The target is a metal-binding protein from Pseudomonadota: MSRNRLIKCLSGGLLAAYSLSALAAPTIDVHSDPNCGCCSDWVAHLEEAGFDVNHHRDGDVRAIKMANGVSPELASCHTALVDGYVIEGHVPASDIKRLLEERPDVVGLTVPGMPHGSPGMETGRVDDYAVLSWTRNDSPPAIFSEYTQ

The starting antibody Fv, numbered sequentially along each chain, is: VH: DVQLQESGPSLVKPSQTLSLTCSVTGDFNRNEAWSWIRKFPGNRLEYMGYVYDEDDTKYNPSLKSRISITRDTSKNQYYLDLNSVTTEDTATYYCANDGLEYWGQGTLVTVSA VL: DIVLTQSPATLSVTPGNSVSLSCRASQSINKFLHWYQQKSHESPRLLIKYGRLKQSGIPSRFRGRGRGTRFRLSINSVETEDFGMYFCQQWYKQPRTFGGGTKLEIK

Folding the sequences together gives this model.
């Protein structure tokens, strides 16, 4: 049963369409400390943008950062994994979508720290901030996006 | 908010080890690295290095053979040991978070016979 | 190591006038330059990250610009609380390094 058609006439048993060629966006696995409110707000931002999110609150976030190449200079409060990429901190959903479309040869994206005004950090104050990308070698990170007032 | 406080001796003799403690309180990210920076007379700043855990430290090469930065997570304390000091190590010593956004008040350490 | 050269070493200004502080890197650091202010008996205060990205609470009279090897910090209409030391700092490559500082003082 290809995705769509005739199949419906053929055998209802499996058929109902599996929906295969129009697969949903990849699932994002988010790892945070148990009581991180800004992390939950970021997850909501991703869900509103159409991502399917699994939020894990009981792992060792520091160990996950180390295992995925998140150096201290790049670190934020939470670490997420999507389709082979690492997403560190309060990265806007639009940048994740661009990452997944362009598929650059990077480890992932990060917003280091927790800038005010980034997604999930709408605290009433606004920092300018950057989204960075980095690679597995010791090359310096690159600016992926900038957000200014 | 995050608060950092340096503590330790204000006077150290040449050839001894300078040992300082940074205590961190408040609403801080426990998954962050912690740095030491020093300011010499004449206002020159030097980044000394950071600790993330025992296997992930990075030191300024100019200090590599003399410096050790360690942590005690249970106490939220971070330590600087600088061996074999000379008068040229006289400086104000600061601890800070990795992004250098939050700094301690600084502690002046004089190295003198 | 990446050397950051700040000039001038001292800048005397009458409050109300505008100034521009220079930081030059020995090699390209893209936009990975941060600016700090340190007043007497205080800890350094982060003003600007990545050449121009201003931290919350920093007055609009402060503006950073530049990329590559040449960076400037402008202060329009200097106020009395602005006097003190200003340092640039690069985050591009380890070890992180600071410039020698510019002292902003009252004329």
């Amino acid at each position: 049963m290809s995705r769509n058609r005739l199949i419906k006439c053929l055998s209802g048993g499996l058929l109902a369409a599996y929906s295969l060629s129009a697969l949903a966006a990849p699932t994002i696995d988010v790892h945070s400390d148990p009581n991180c409110g800004c992390c939950s707000d970021w997850v909501a931002h991703l869900e509103e943008a159409g991502f399917d999110v699994n939020h894990h609150r009981d792992g060792d976030v520091r160990a996950i950062k180390m295992a995925n190449g998140v150096s201290p200079e790049l670190a934020s409060c939470h670490t997420a994994l999507v389709d082979g990429y690492v997403i560190e901190g309060h990265v806007p959903a639009s940048d994740i979508k661009r990452l997944l479309e362009e598929r650059p040869d990077v480890v992932g994206l990060t917003v280091p720290g927790m800038p005010h005004g980034s997604p999930g950090m709408e605290t009433g104050r606004v920092d300018d901030y950057a989204v960075l990308s980095w690679t597995r070698n010791d090359s310096p990170p690159a600016i992926f996006s900038e957000y200014t007032q | 908010d995050v608060q950092l406080q340096e503590s330790g001796p204000s006077l150290v003799k040449p050839s001894q080890t300078l040992s300082l403690t940074c205590s961190v309180t408040g609403d801080f990210n426990r998954n962050e690295a912690w740095s030491w920076i020093r300011k010499f007379p004449g206002n020159r700043l030097e980044y000394m290095g950071y600790v993330y855990d025992e296997d992930d430290t990075k030191y300024n090469p100019s200090l590599k053979s003399r410096i050790s930065i360690t942590r005690d997570t249970s106490k939220n304390q971070y330590y600087l040991d600088l061996n074999s000091v000379t008068t040229e190590d006289t400086a104000t010593y600061y601890c800070a978070n990795d992004g250098l956004e939050y700094w301690g008040q600084g502690t002046l350490v004089t190295v003198s016979a | 190591d990446i050397v950051l050269t700040q000039s001038p070493a001292t800048l005397s200004v009458t409050p109300g006038n505008s100034v521009s502080l220079s930081c030059r890197a020995s090699q390209s650091i893209n936009k990975f330059l941060h600016w700090y202010q340190q007043k007497s008996h205080e800890s350094p205060r982060l003003l600007i990250k990545y050449g121009r990205l201003k931290q919350s609470g920093i007055p609009s009279r402060f503006r950073g610009r530049g990329r590559g090897t040449r960076f400037r910090l402008s202060i329009n209409s200097v106020e009395t609380e602005d006097f003190g030391m200003y340092f640039c700092q690069q985050w591009y490559k380890q070890p992180r390094t600071f410039g020698g500082g510019t002292k902003l003082e009252i004329k």

All structures and outcomes here come from computation, and none has been measured.

## Light F32V

The light F32V edit in CDR-L1 sharply decreases predicted affinity relative to the starting design, our initial reference. F32 rests against target L132, P141 and I143, whereas the variant has no reliable pose. Valine, short and branched near the backbone, probably cannot reach this hydrophobic patch.

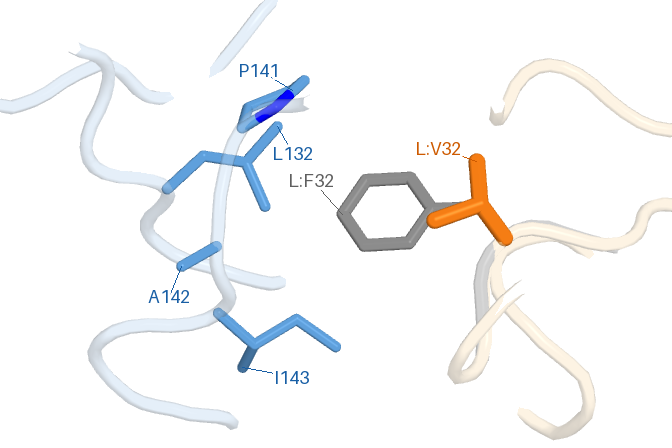
Light F32V is laid onto the earlier pose beside target L132, P141, A142 and I143, with the old side chain gray, the new one orange and target residues blue. The close-ups each come from a single predicted structure, whose polar contacts are dashed; the text goes by what most predictions agree on, which may be fewer bonds.

## Light Y92D

Light Y92D, placed in CDR-L3 of the reference, shifts modelled binding very unfavorably. Y92 lies against target P140, and with aspartate the binding mode becomes uncertain. Aromatic rings pair well with proline, so a small, charged group is likely a poor substitute.

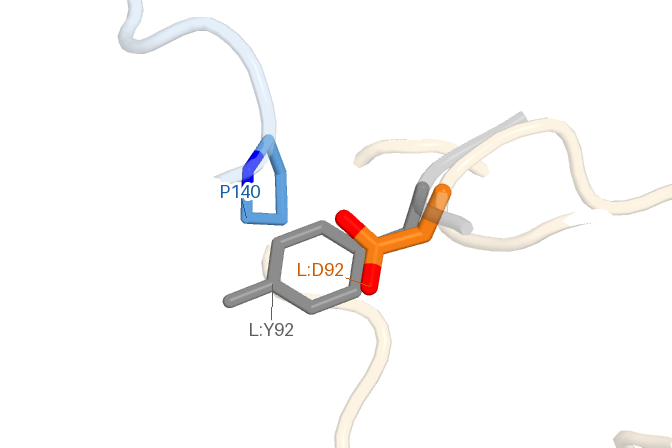
Light Y92D is shown with target P140.

## Light Y50L

With light Y50L in CDR-L2, predicted engagement of the target wanes steeply. Y50 covers target A130 and L132, but the variant cannot be placed with confidence. Hydrophobic character alone appears insufficient here.

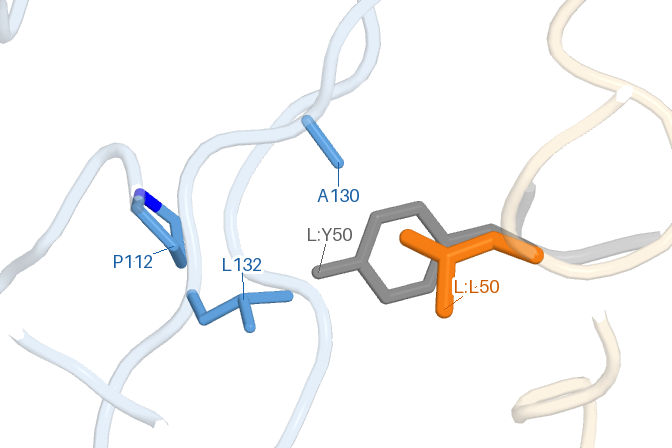
Light Y50L is shown with target P112, A130 and L132.

## Light Y92L

Taken alone, the light Y92L variant is expected to bind far less tightly than the reference. It removes the ring that meets target P140, and no dependable pose emerges. Since uncharged leucine fails as aspartate does, the loss of tyrosine itself seems to be the problem.

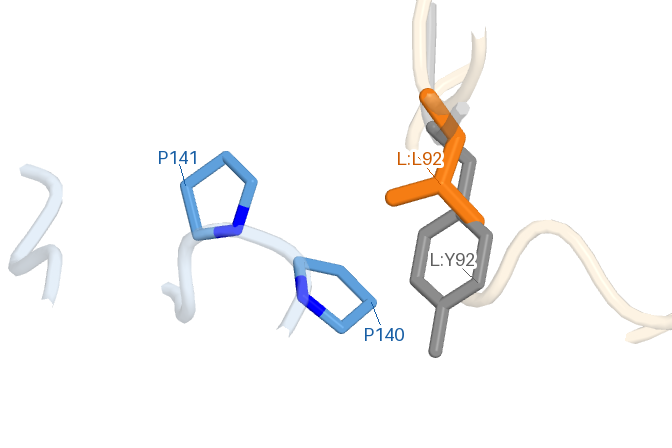
Light Y92L appears beside target P140 and P141.

## Light K31F

The light K31F edit in CDR-L1 greatly lowers computed affinity. K31 touches target I143 and forms a salt bridge with E146, while the variant's placement is unresolved. Phenylalanine could suit isoleucine but cannot pair with glutamate, which may explain the drop.

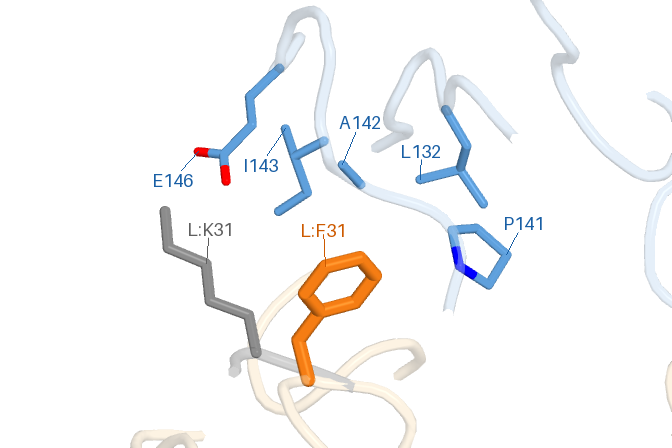
Light K31F is shown with target L132, P141, A142, I143 and E146.

## Heavy Y52Q

Heavy Y52Q, introduced into CDR-H2, moves predicted binding far in the wrong direction. Y52 leans on target R62 and P72, and its backbone hydrogen-bonds to R62. Glutamine yields no trustworthy pose. It could offer the same backbone bond, so the missing ring is the likelier cause.

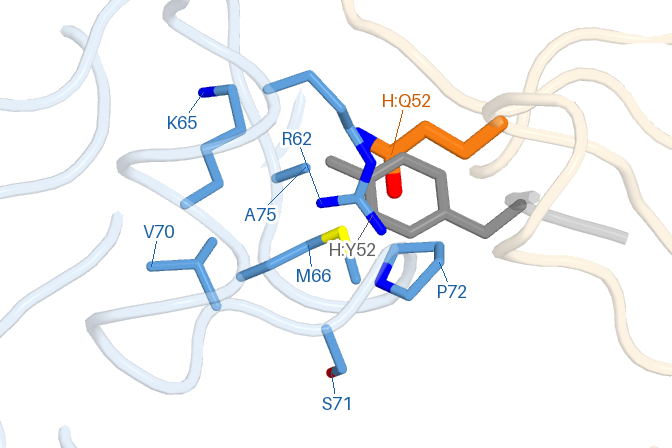
Heavy Y52Q appears among target residues including R62, K65 and P72.

## Light Y50F

With light Y50F, modelled engagement falls off severely. Phenylalanine retains the ring that meets target A130 and L132, yet the complex becomes uncertain. This points to the tyrosine hydroxyl, although the contacts reveal no target partner for it.

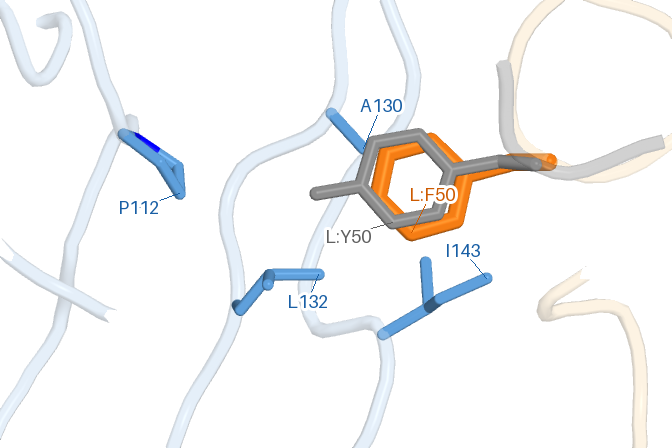
Light Y50F is shown with target P112, A130, L132 and I143.

## Heavy L100G

The heavy L100G variant is predicted to bind more tightly than the reference. Neither residue at this CDR-H3 position keeps steady contact with the target, but heavy Y50 now touches and hydrogen-bonds to target E73. The effect seems indirect: a smaller, more flexible residue may let neighboring loops settle differently. This variant becomes the reference.

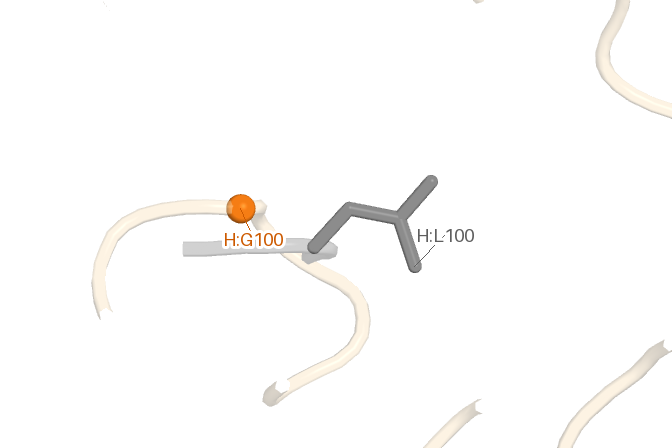
Heavy L100G is shown with no target residue near enough to draw.

## Light R52Q

The light R52Q edit in CDR-L2 strongly decreases predicted affinity. R52 forms a salt bridge with target E146, and the neutral replacement leaves no reliable pose. Together with light K31F, this suggests that target E146 needs positively charged partners.

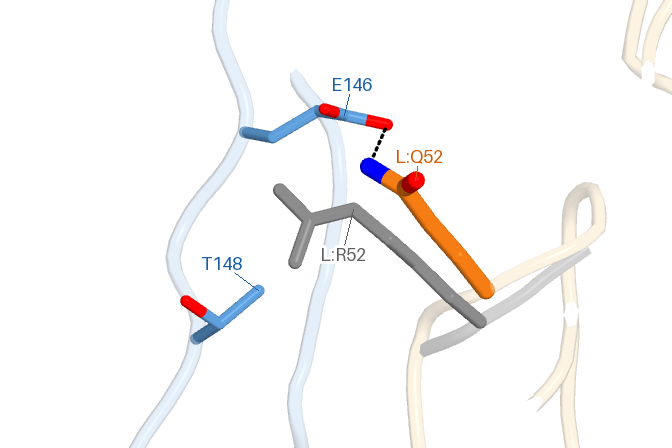
Light R52Q appears beside target E146 and T148.

## Light Y50A

Light Y50A, placed in the reference, shifts computed binding sharply downward. Y50 now spans target A130, L132 and I143, while the variant has no convincing placement. Alanine removes both ring and hydroxyl, presumably leaving this surface uncovered.

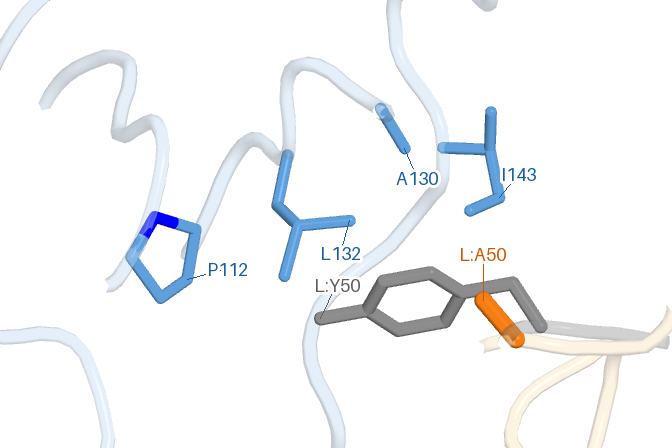
Light Y50A is laid onto the earlier pose beside target P112, A130, L132 and I143.

## Light R96K

With light R96K in CDR-L3, predicted engagement persists essentially unchanged. R96 forms a salt bridge with target E73, whereas lysine makes no lasting contact, and light W91 also loses touch with E73. These interactions appear dispensable, perhaps because that glutamate has other partners. The reference keeps R96.

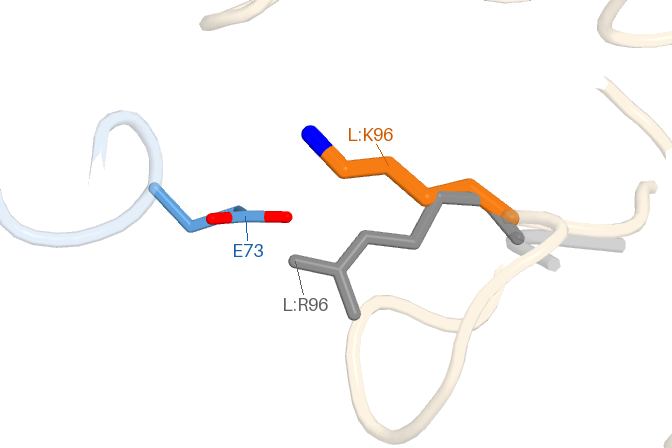
Light R96K is shown with target E73.

## Heavy A33P

The heavy A33P variant is expected to bind more tightly than the reference. In CDR-H1, alanine only grazes target P72, while proline sits against it. The ring adds nonpolar surface and may also steady the loop. The edit joins heavy L100G in the reference.

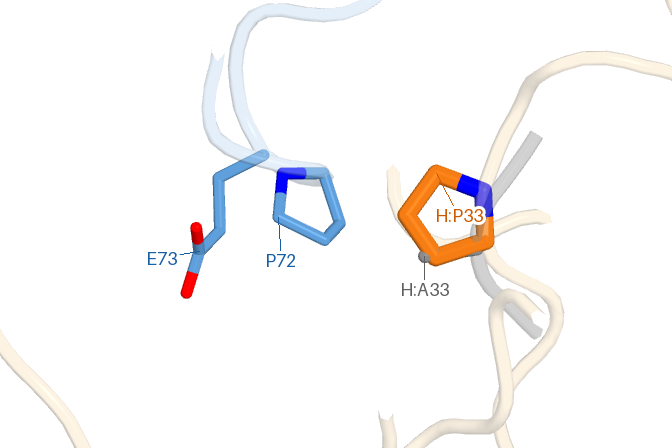
Heavy A33P appears beside target P72 and E73.

## Light K54D

The light K54D edit in CDR-L2 greatly reduces modelled affinity. Both residues hydrogen-bond to target D128 through their backbone, but aspartate also brings a negative charge close to that acidic side chain. Repulsion is the likely cost, showing how a side chain can matter even where the backbone makes the bonds.

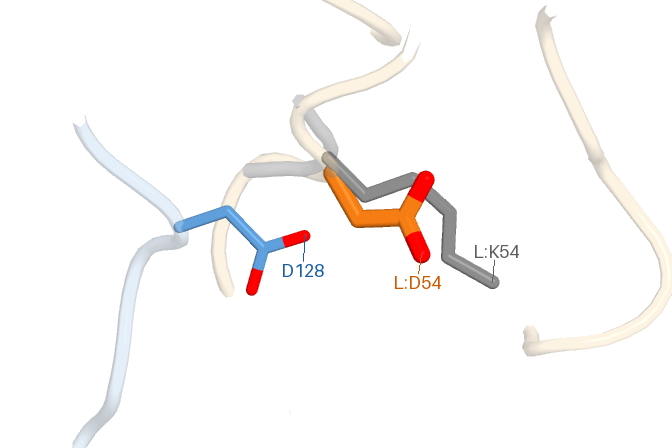
Light K54D is shown with target D128.

## Heavy N31F

Heavy N31F, placed in CDR-H1, shifts predicted binding favorably. In the reference, N31 hydrogen-bonds to the backbone of target C77. Phenylalanine instead nestles among target D33, V61, R62, K65, S76 and C77. Elsewhere, heavy R30 gains a salt bridge with target D33, and light Y50 takes over from light K31 against target I143.

The broad contact probably outweighs the lost hydrogen bond, since even arginine and lysine offer a ring their nonpolar stems. This edit is carried into the reference.

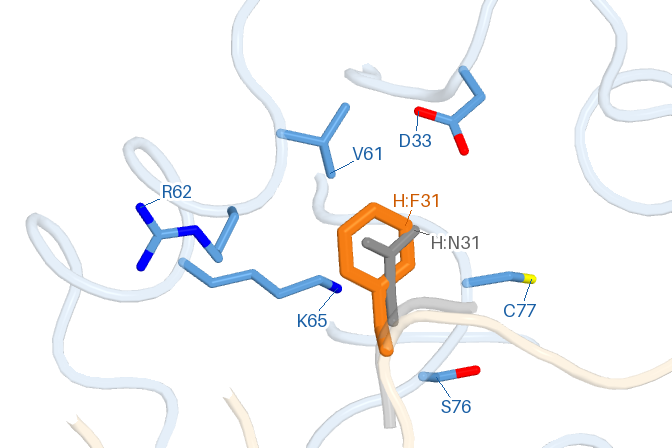
Heavy N31F appears among target D33, V61, R62, K65, S76 and C77.

## Light Y50D

With light Y50D, computed engagement weakens drastically. Tyrosine's contacts with target A130, L132 and I143 vanish, and aspartate makes no stable ones. Light F32 also parts from target A142 and I143, and light K93 from target P140. Losing tyrosine here seems to loosen the neighboring interface, and a charge is ill suited to this nonpolar patch.

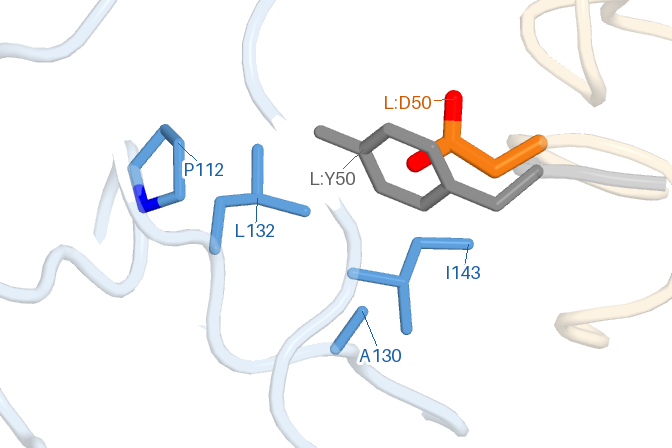
Light Y50D is shown with target P112, A130, L132 and I143.

## Light F32L

The light F32L variant is predicted to bind about as tightly as the reference. F32 touches target L132, P141, A142 and I143, whereas leucine keeps only P141. Light K93 loses target P140, but light K31 gains target I143 and light W91 gains target L74, which may compensate. Leucine reaches farther than valine, perhaps explaining why it is tolerated, though the two edits are tested in different references. F32 stays.

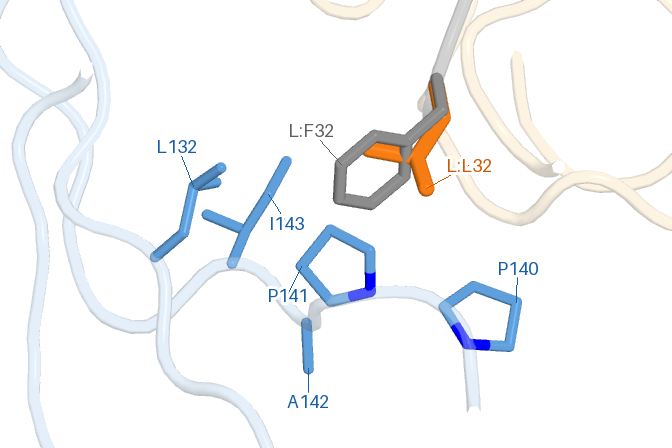
Light F32L appears with target L132, P140, P141, A142 and I143.

## The resulting design

The best design combines heavy N31F+A33P+L100G and is predicted to bind far better than the start, with a confidently modelled interface: VH: DVQLQESGPSLVKPSQTLSLTCSVTGDFNRFEPWSWIRKFPGNRLEYMGYVYDEDDTKYNPSLKSRISITRDTSKNQYYLDLNSVTTEDTATYYCANDGGEYWGQGTLVTVSA VL: DIVLTQSPATLSVTPGNSVSLSCRASQSINKFLHWYQQKSHESPRLLIKYGRLKQSGIPSRFRGRGRGTRFRLSINSVETEDFGMYFCQQWYKQPRTFGGGTKLEIK

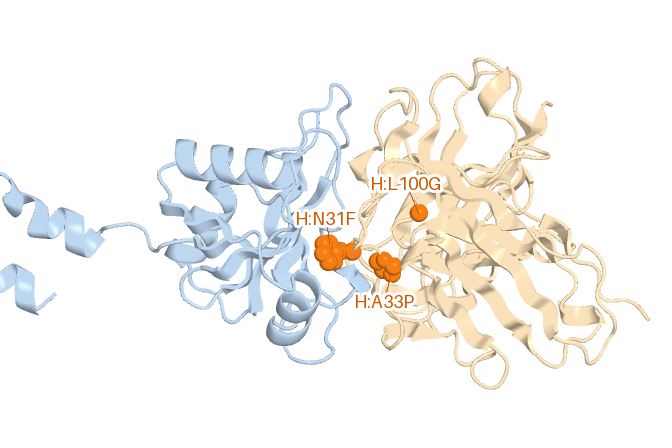
The whole final complex shows the target in pale blue, the binder in pale orange and the side chains that differ from the start as orange spheres.

## What this target wants

On the light chain, the predictions favor large side chains over the nonpolar surface formed by target A130, L132 and P140 through I143. That means tyrosine at light 50, where even phenylalanine falls short, tyrosine at light 92, and phenylalanine or leucine at light 32. They also favor the positive charges of light K31 and R52 beside target E146, while light 96 accepts arginine or lysine.

On the heavy chain, they favor rings: phenylalanine at 31 near target V61, R62 and C77, and proline at 33 with tyrosine at 52 against target P72. Glycine is preferred to leucine at heavy 100, apparently for indirect reasons.

The predictions argue against replacing the tested aromatic residues with small or polar ones, neutralizing the partners of target E146, or putting an acidic side chain next to target D128.